Mutating a minibinder against a Beta/Gamma crystallin

The target is a Beta/Gamma crystallin from Alphaproteobacteria.

Target sequence: MRDAAFFSFLGVCAALAFHGAGAQERFEDWPVLTNPFPSTGGGGIMIHDYDPVVASGRCTTKFRAVEPNGTTYHNLIEFEAAETQGGVLCSNGQWRSADGTASGTTPFRVFIKDGVKRGSPQ

Starting binder sequence: MSERERFVAALRERKERADDLVDDLMIAARKAEDDPEAGEEVEALLEELHEVLETVPEDVDPEAWEEARRAVIRDLAPQYPPYKEYLERRR

Modelled complex:
């Protein structure tokens, strides 16, 4: 069951794409994150909370995978943080489970400027 | 709302608070890996998590709550080892 949630999470993240065009992406045009937001996949519910805390060259946040029976798996996500366009871009996200049994990556990115957090378009 | 429905609602509310605290704990624990002073925040959050699970809700039978609390902890502790370790320290 946790393996199905991992595959579904990876599938959801892989659907993320640039919005707008080409090589000159304006991160300030990304939709403002409304957190937490649930999604479905892999036989369960993924509760995404992309509200990263920025420190020491990293952005850190989390998500949950909830099975139909209510069992909840907690995951930490870490991104690389880079200053760009007057804000911080969180990218190259890697996640790991709280119990240490699973890990993966995400193409999802978060842009933070003036306290406003925006997520890459889906 | 029946007594059973009130009990289930209280349990559901406490589980959501506990899950939110685990999310906060994961962030605080990661910060504490780089900053030892953040360890106090981790301990405070563990204590808050314990209190959320331990405190009997208003108008709920304490024995019924204790049974439900044990079930929640049985599910939670394997999935969040620092809370399991916290419980072992308190024994």
């Amino acid at each position: 069951m946790r393996d199905a949630a991992f595959f579904s999470f990876l599938g959801v993240c892989a659907a993320l794409a640039f919005h707008g065009a080409g090589a000159q992406e304006r991160f300030e045009d990304w939709p403002v994150l409304t957190n937490p937001f649930p999604s479905t996949g892999g036989g369960g519910i993924m509760i995404h909370d992309y509200d990263p805390v920025v420190a020491s060259g990293r952005c850190t946040t989390k998500f949950r995978a909830v099975e139909p029976n209510g069992t909840t798996y907690h995951n930490l996500i870490e991104f690389e943080a880079a200053e760009t366009q007057g804000g911080v871009l969180c990218s190259n996200g890697q996640w790991r489970s709280a119990d240490g049994t699973a890990s993966g990556t995400t193409p999802f990115r978060v842009f933070i400027k003036d306290g406003v957090k925006r997520g890459s378009p889906q | 709302m029946s007594e059973r429905e009130r009990f289930v609602a209280a349990l559901r509310e406490r589980k959501e608070r506990a899950d939110d605290l685990v999310d906060d704990l994961m962030i605080a624990a990661r910060k504490a890996e780089d900053d030892p002073e953040a360890g106090e925040e981790v301990e405070a959050l563990l204590e808050e998590l314990h209190e959320v699970l331990e405190t009997v809700p208003e108008d709920v039978d304490p024995e019924a709550w204790e049974e439900a609390r044990r079930a929640v902890i049985r599910d939670l502790a394997p999935q969040y080892p620092p809370y399991k370790e916290y419980l072992e320290r308190r024994r």

All structures and changes in binding described here are computed predictions, and none has been checked by measurement.

The first round takes the starting binder as the reference and puts alanine in place of both Asp19 and Pro81. Asp19 lies against target Thr72 and His74 and hydrogen-bonds to the histidine, while Pro81 rests on target Asp99. In silico, the pair should lower affinity. The binder shifts to a different pose, with Ala19 grazing target Ala98 and Ala81 making no lasting contact. The lost hydrogen bond and lost packing may both contribute.

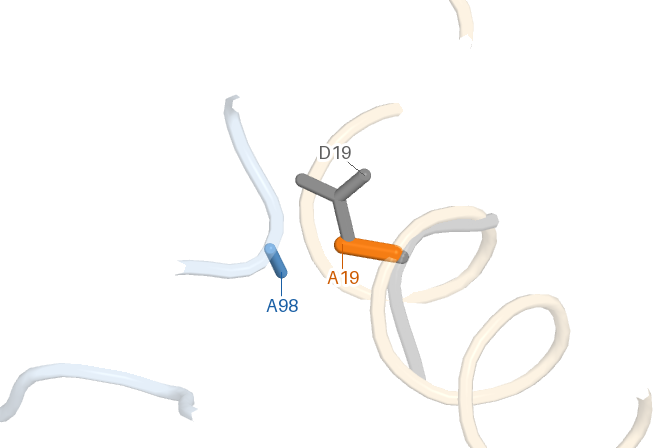
Alanine in place of Asp19 near target Ala98, with the earlier binder overlaid on the new pose; the old side chain is gray, the new one orange and target residues blue. Dashes in these pictures mark polar contacts in a single prediction; the text follows the consensus of the predictions, so the two can differ.

Round two puts valine in place of Asp20, which forms a salt bridge with target Arg64, and serine in place of Pro78, which brushes target Asp99. This variant is expected to bind much less tightly than the reference. It has no reliable pose. Valine cannot pair with arginine, a plausible cause, although the proline may also matter.

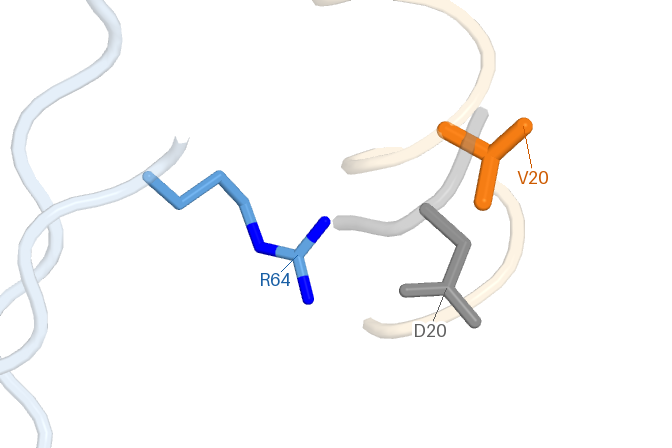
Valine in place of Asp20, with target Arg64.

Round three puts isoleucine in place of Val22, a first-helix residue lying against target His74, and serine in place of Thr55, a loop residue with no stable target contact. The pair is predicted to improve binding, and the variant becomes the reference. Ile22 keeps the contact with His74, and Ser55 makes none. The extra methylene may cover the histidine ring better, though the two mutations are not tested separately.

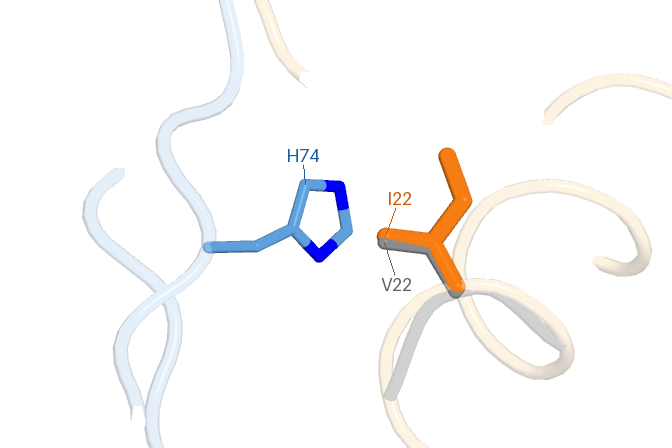
Isoleucine in place of Val22, with target His74.

Round four puts glutamate in place of Asp20, the partner of target Arg64, and threonine in place of Gln79, which lies against target Thr72 from the third helix. The computed outcome is strongly negative for binding. Glu20 only skims Arg64, and Thr79 only skims target Asp99. Binder Pro81 loses its packing on Asp99, and binder Asp23 comes near the like charge of target Asp49. Glutamate keeps the charge, but its extra length may misplace the carboxylate.

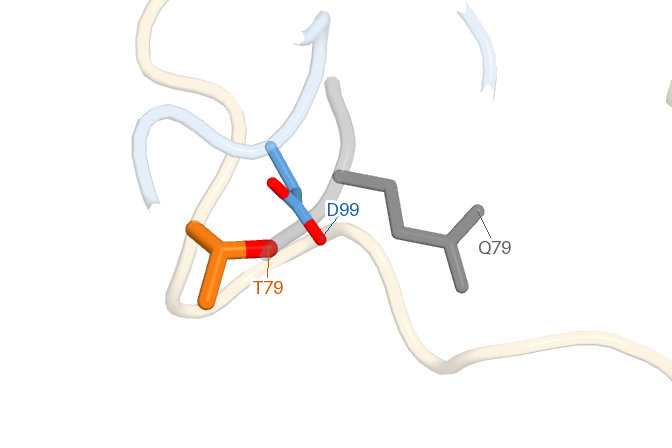
Threonine in place of Gln79 near target Asp99, with the earlier binder overlaid on the new pose.

Round five puts tyrosine in place of Lys15 and histidine in place of Asp23. Lys15 lightly touches target Gly70 and Thr72. Asp23 packs against target Lys62, forms a salt bridge with Arg64 and hydrogen-bonds to His74. For this binder, predicted association is heavily disfavored relative to the reference. No convincing complex emerges, possibly because histidine is bulkier and lacks the negative charge that suits this basic patch.

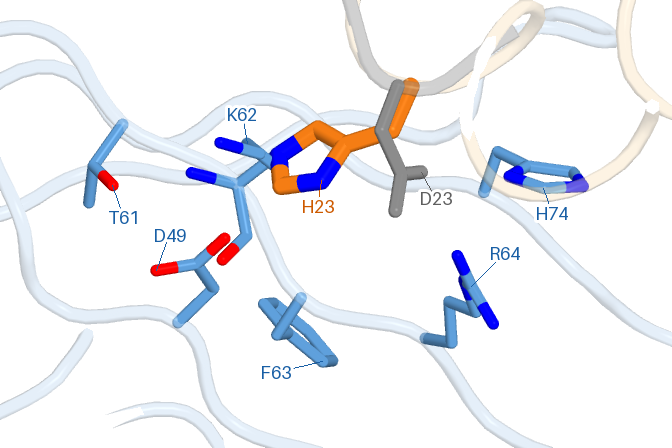
Histidine in place of Asp23, placed on the reference pose near target Lys62, Arg64 and His74.

Round six puts leucine in place of Lys15, at the fringe of target Gly70 and Thr72, and methionine in place of Ile27, which sits on target Thr60 and Thr61. As modelled, the result is likely a far poorer binder than the reference. Its placement is uncertain. Flexible methionine may fit the strand less well than compact, branched isoleucine, but losing the lysine could also be responsible.

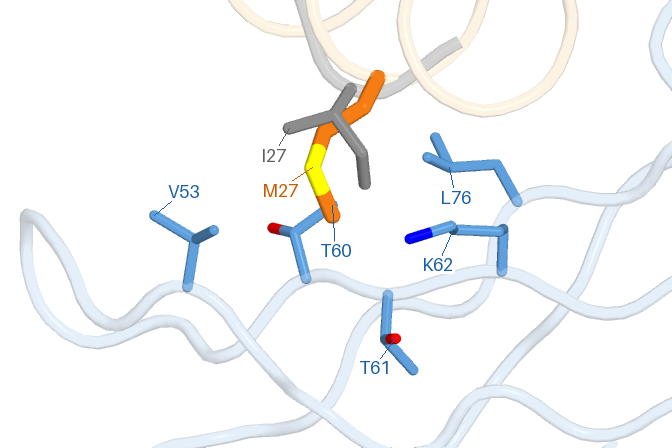
Methionine in place of Ile27, placed on the reference pose near target Thr60, Thr61 and Lys62.

Round seven puts glutamate in place of Met26, which nestles against target Asn75, Leu76 and Ala98, and alanine in place of Pro78, in slight contact with target Asp99. In silico, these mutations should sharply lower affinity. The variant finds no dependable pose. Pressing a carboxylate against leucine and alanine would strip it of water with little compensation, which may explain the loss.

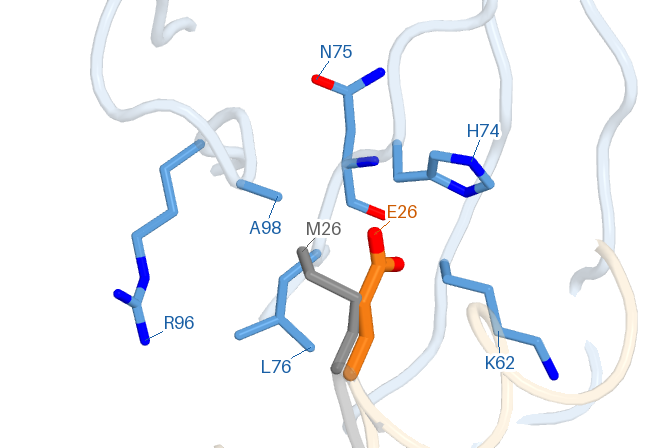
Glutamate in place of Met26, placed on the reference pose near target Asn75, Leu76 and Ala98.

Round eight puts lysine in place of Arg17, which has no regular target contact, and proline in place of Arg30. Arg30 packs against target Leu76 and Glu78 and forms a salt bridge with the latter, despite the nearby positive charges of target Arg58 and Arg96. The variant is expected to bind far more weakly than the reference. Its pose is unresolved. Proline removes the salt bridge and probably distorts the first helix, since it cannot donate a backbone hydrogen bond.

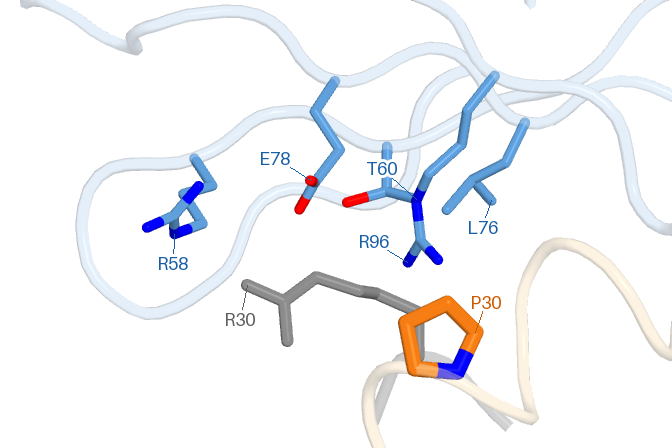
Proline in place of Arg30, placed on the reference pose near target Leu76 and Glu78.

Round nine puts threonine in place of Lys15, which brushes target Gly70 and Thr72, and lysine in place of Ile22, which lies on target His74. The pair is predicted to impair binding severely. No trustworthy pose is found. Lysine may cover the ring poorly compared with valine or isoleucine, though every variant lacking Lys15 has also fared badly.

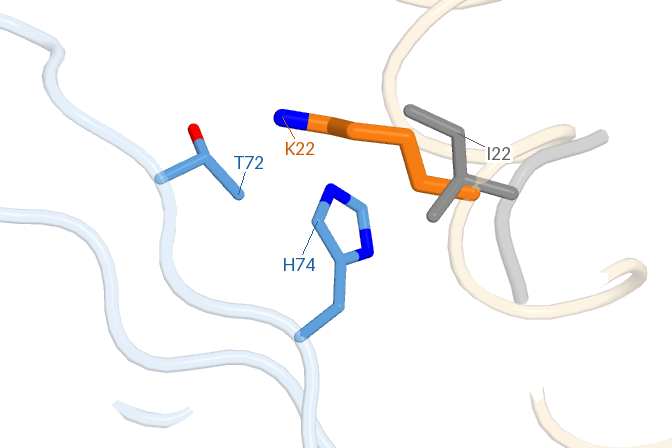
Lysine in place of Ile22, placed on the reference pose near target Thr72 and His74.

Round ten puts lysine in place of Arg30 and isoleucine in place of Glu33, residues that form salt bridges with target Glu78 and Arg96, respectively. Against the reference, the computed effect on binding is strongly negative. The complex is poorly defined. Isoleucine cannot balance the charge of Arg96, and lysine, though positive, lacks arginine's reach and flat guanidinium group; either could matter.

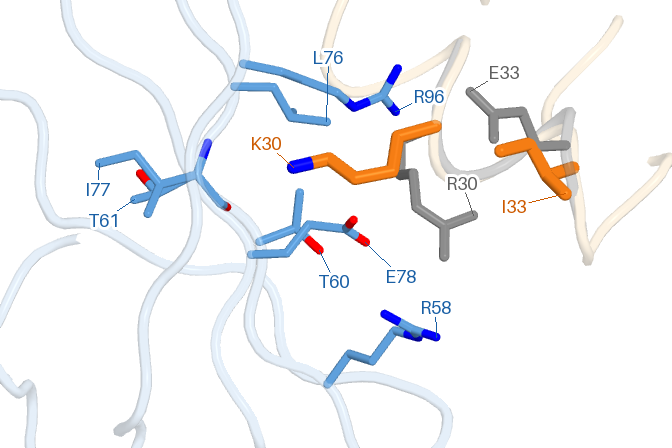
Lysine in place of Arg30 and isoleucine in place of Glu33, placed on the reference pose near target Glu78 and Arg96.

Round eleven puts leucine in place of Ile27, which covers target Thr60 and Thr61, and valine in place of Gln79, which meets target Thr72. For the binder carrying both, predicted association is much less favorable than for the reference. Leu27 keeps Thr60 but loses Thr61, and Val79 makes only glancing contact with target Thr72, His74, Ala98 and Asp99. Leucine and isoleucine are isomers, so any loss at position 27 probably reflects shape.

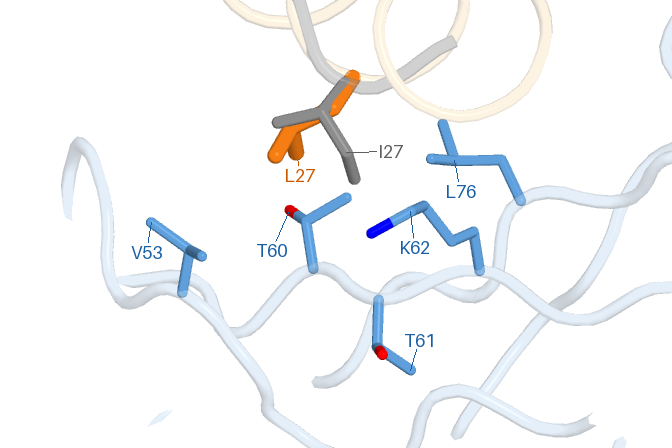
Leucine in place of Ile27, with target Thr60, Thr61 and Lys62.

Round twelve puts phenylalanine in place of both Arg30, the partner of target Glu78, and Glu33, the partner of target Arg96. This is predicted to be a much poorer binder than the reference. It does not settle into a credible pose. Aromatic rings can stack on arginines, but here they seem unable to substitute for the salt bridges.

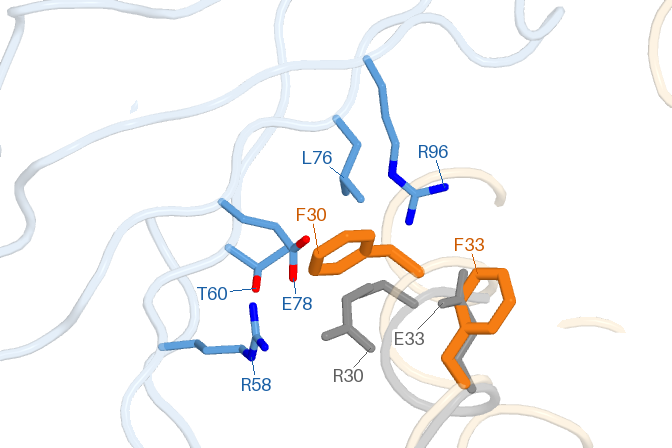
Phenylalanine in place of Arg30 and Glu33, placed on the reference pose near target Arg58, Glu78 and Arg96.

Round thirteen puts glutamate in place of Asp23, which engages target Lys62, Arg64 and His74, and tyrosine in place of Pro81, which rests on target Asp99 from the fourth helix. In silico, the pair should greatly reduce affinity. No clear binding mode remains. A longer acid may overshoot the partners of Asp23, and tyrosine may be too large for the proline's position.

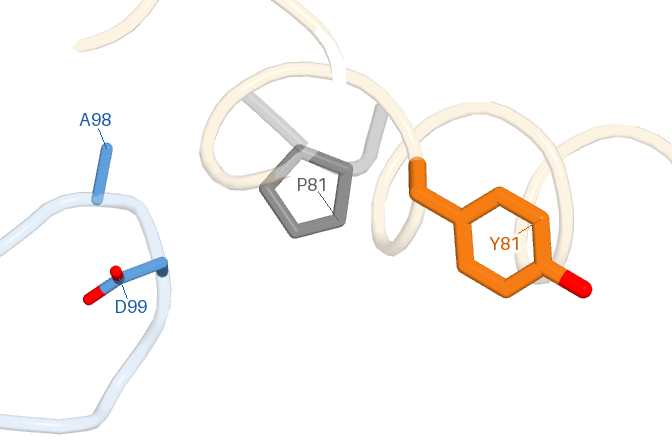
Tyrosine in place of Pro81, placed on the reference pose near target Ala98 and Asp99.

Round fourteen puts threonine in place of Asp19, which touches and hydrogen-bonds to target His74, and lysine in place of Pro78, which grazes target Asp99. The variant is expected to bind much less tightly than the reference. Thr19 packs against target Arg64 and His74 without the hydrogen bond, and Lys78 forms no salt bridge, still only grazing Asp99. As with alanine at position 19, the missing bond to His74 is a plausible cause.

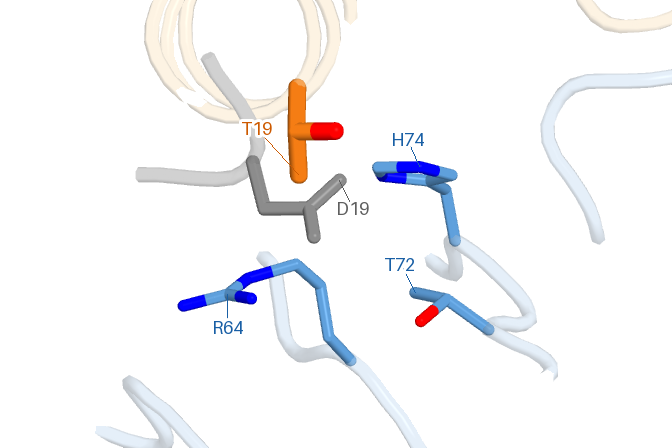
Threonine in place of Asp19, with target Arg64, Thr72 and His74.

Round fifteen puts aspartate in place of Ala29, which has no stable target contact, and threonine in place of Gln79, which lies against target Thr72. The pair is predicted to improve binding, and this variant becomes the reference. Thr79 packs on target Tyr73, binder Asp19 gains contact with Thr72, and Asp29 makes no lasting contact. The shorter side chain may let the binder sit more snugly, though Asp29 could act indirectly. Thr79 also appeared in round four, so the loss there more likely came from Glu20.

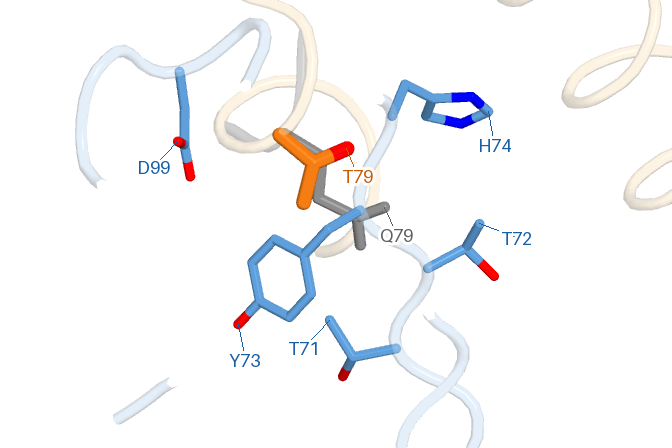
Threonine in place of Gln79, with target Thr72, Tyr73 and His74.

Round sixteen puts leucine in place of Phe7 and alanine in place of Lys31, first-helix residues without persistent target contacts. The computed outcome is essentially flat for binding, and the reference is kept. Neither new side chain engages the target, which probably explains the tolerance.

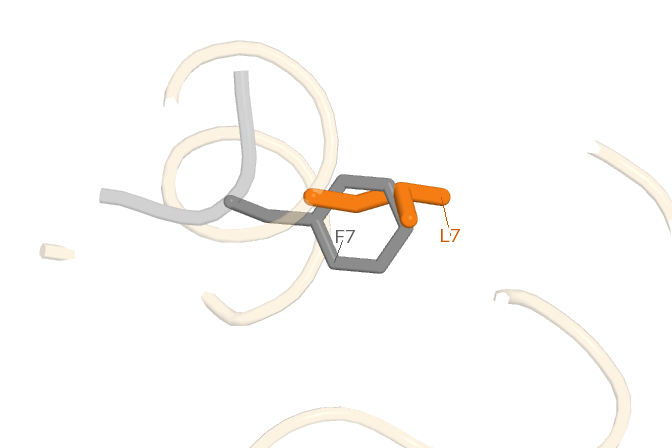
Leucine in place of Phe7, with no target residue near enough to show.

Round seventeen puts glutamate in place of Asp23, which contacts target Lys62, Arg64 and His74, and tyrosine in place of Arg30, which lies across target Thr60, Leu76 and Glu78. For this binder, predicted association is strongly disfavored relative to the reference. The pose cannot be assigned with confidence. Tyrosine gives up the salt bridge to Glu78, and glutamate may again be too long for position 23.

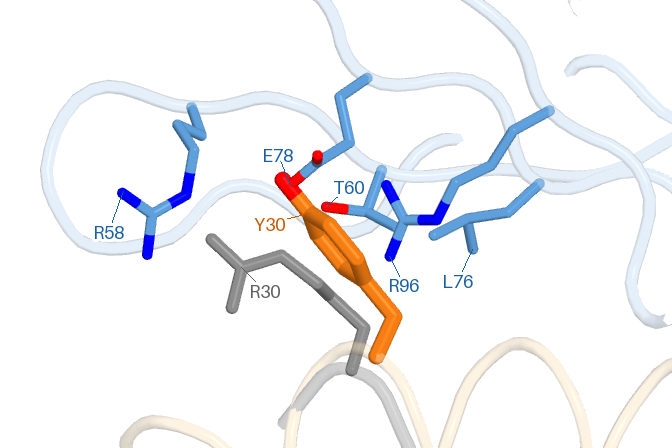
Tyrosine in place of Arg30, placed on the reference pose near target Thr60, Leu76 and Glu78.

Round eighteen puts phenylalanine in place of Met26, which fits among target His74, Asn75, Leu76 and Ala98, and tyrosine in place of Asp34, which forms a salt bridge with target Arg58. As modelled, the variant is likely a far weaker binder than the reference. It has no dependable placement. A rigid ring may not follow the surface as methionine does, and tyrosine offers Arg58 no countercharge.

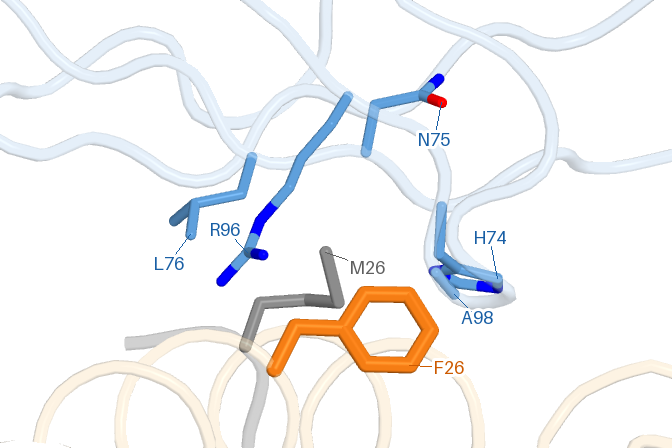
Phenylalanine in place of Met26, with target His74, Asn75, Leu76 and Ala98.

Round nineteen puts glutamate in place of Asp20, paired with target Arg64, and lysine in place of Arg30, paired with target Glu78. In silico, these mutations should lower affinity substantially. No reliable pose results. Both charges are conserved, which suggests that at least one of these salt bridges depends on side-chain length and shape.

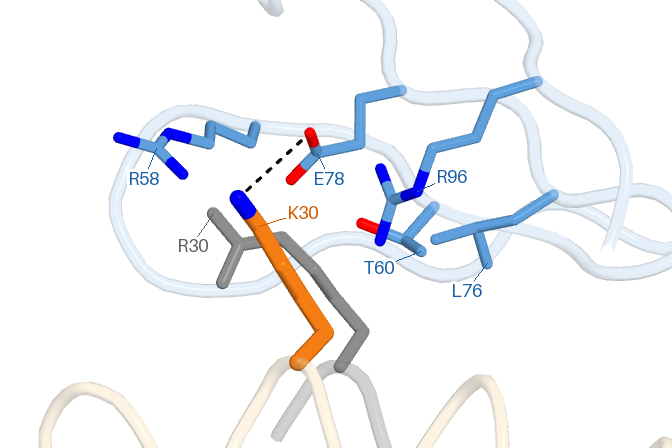
Lysine in place of Arg30, with target Arg58, Glu78 and Arg96.

The best design comes from round fifteen and carries Ile22, Asp29, Ser55 and Thr79. It is predicted to bind far better than the starting binder, with a confidently modelled interface.

Final binder sequence: MSERERFVAALRERKERADDLIDDLMIADRKAEDDPEAGEEVEALLEELHEVLESVPEDVDPEAWEEARRAVIRDLAPTYPPYKEYLERRR

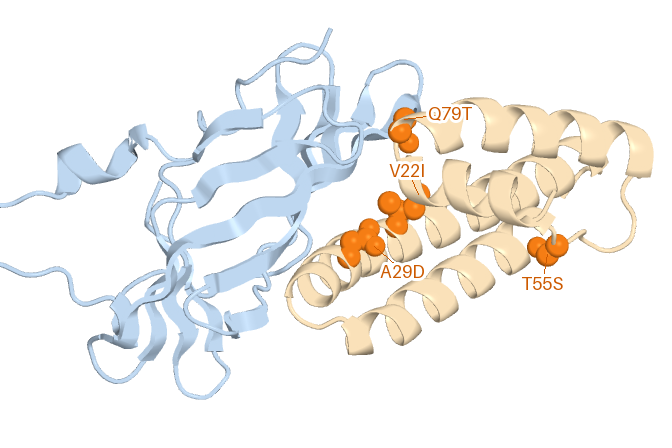
The final complex, with the target pale blue, the binder pale orange and side chains that differ from the start as orange spheres.

The predictions favor a binder whose first helix lies across the target's strands and matches their charges. Short acids suit binder positions 19, 20 and 23, facing target Lys62, Arg64 and His74. Further along, binder Arg30 pairs with target Glu78, while binder Glu33 and Asp34 meet target Arg96 and Arg58. Between these charged groups, the favored side chains are nonpolar: isoleucine at 22 on target His74, methionine at 26 against Leu76 and Ala98, and isoleucine at 27 on Thr60, Thr61 and Lys62. Binder Thr79, Tyr80 and Pro81 add packing on target Tyr73, Ala98 and Asp99, respectively.

The predictions disfavor charges at 22 or 26, proline within the first helix, and aromatic rings in place of the salt bridges or Met26. Even glutamate for aspartate, lysine for arginine and leucine for isoleucine accompany large predicted losses at this interface. Binder Lys15 and Pro78 are also safest kept, although their light contacts do not explain why. Because every round changes two residues, these preferences are inferences, but together they point to a target that selects for side-chain shape as well as charge.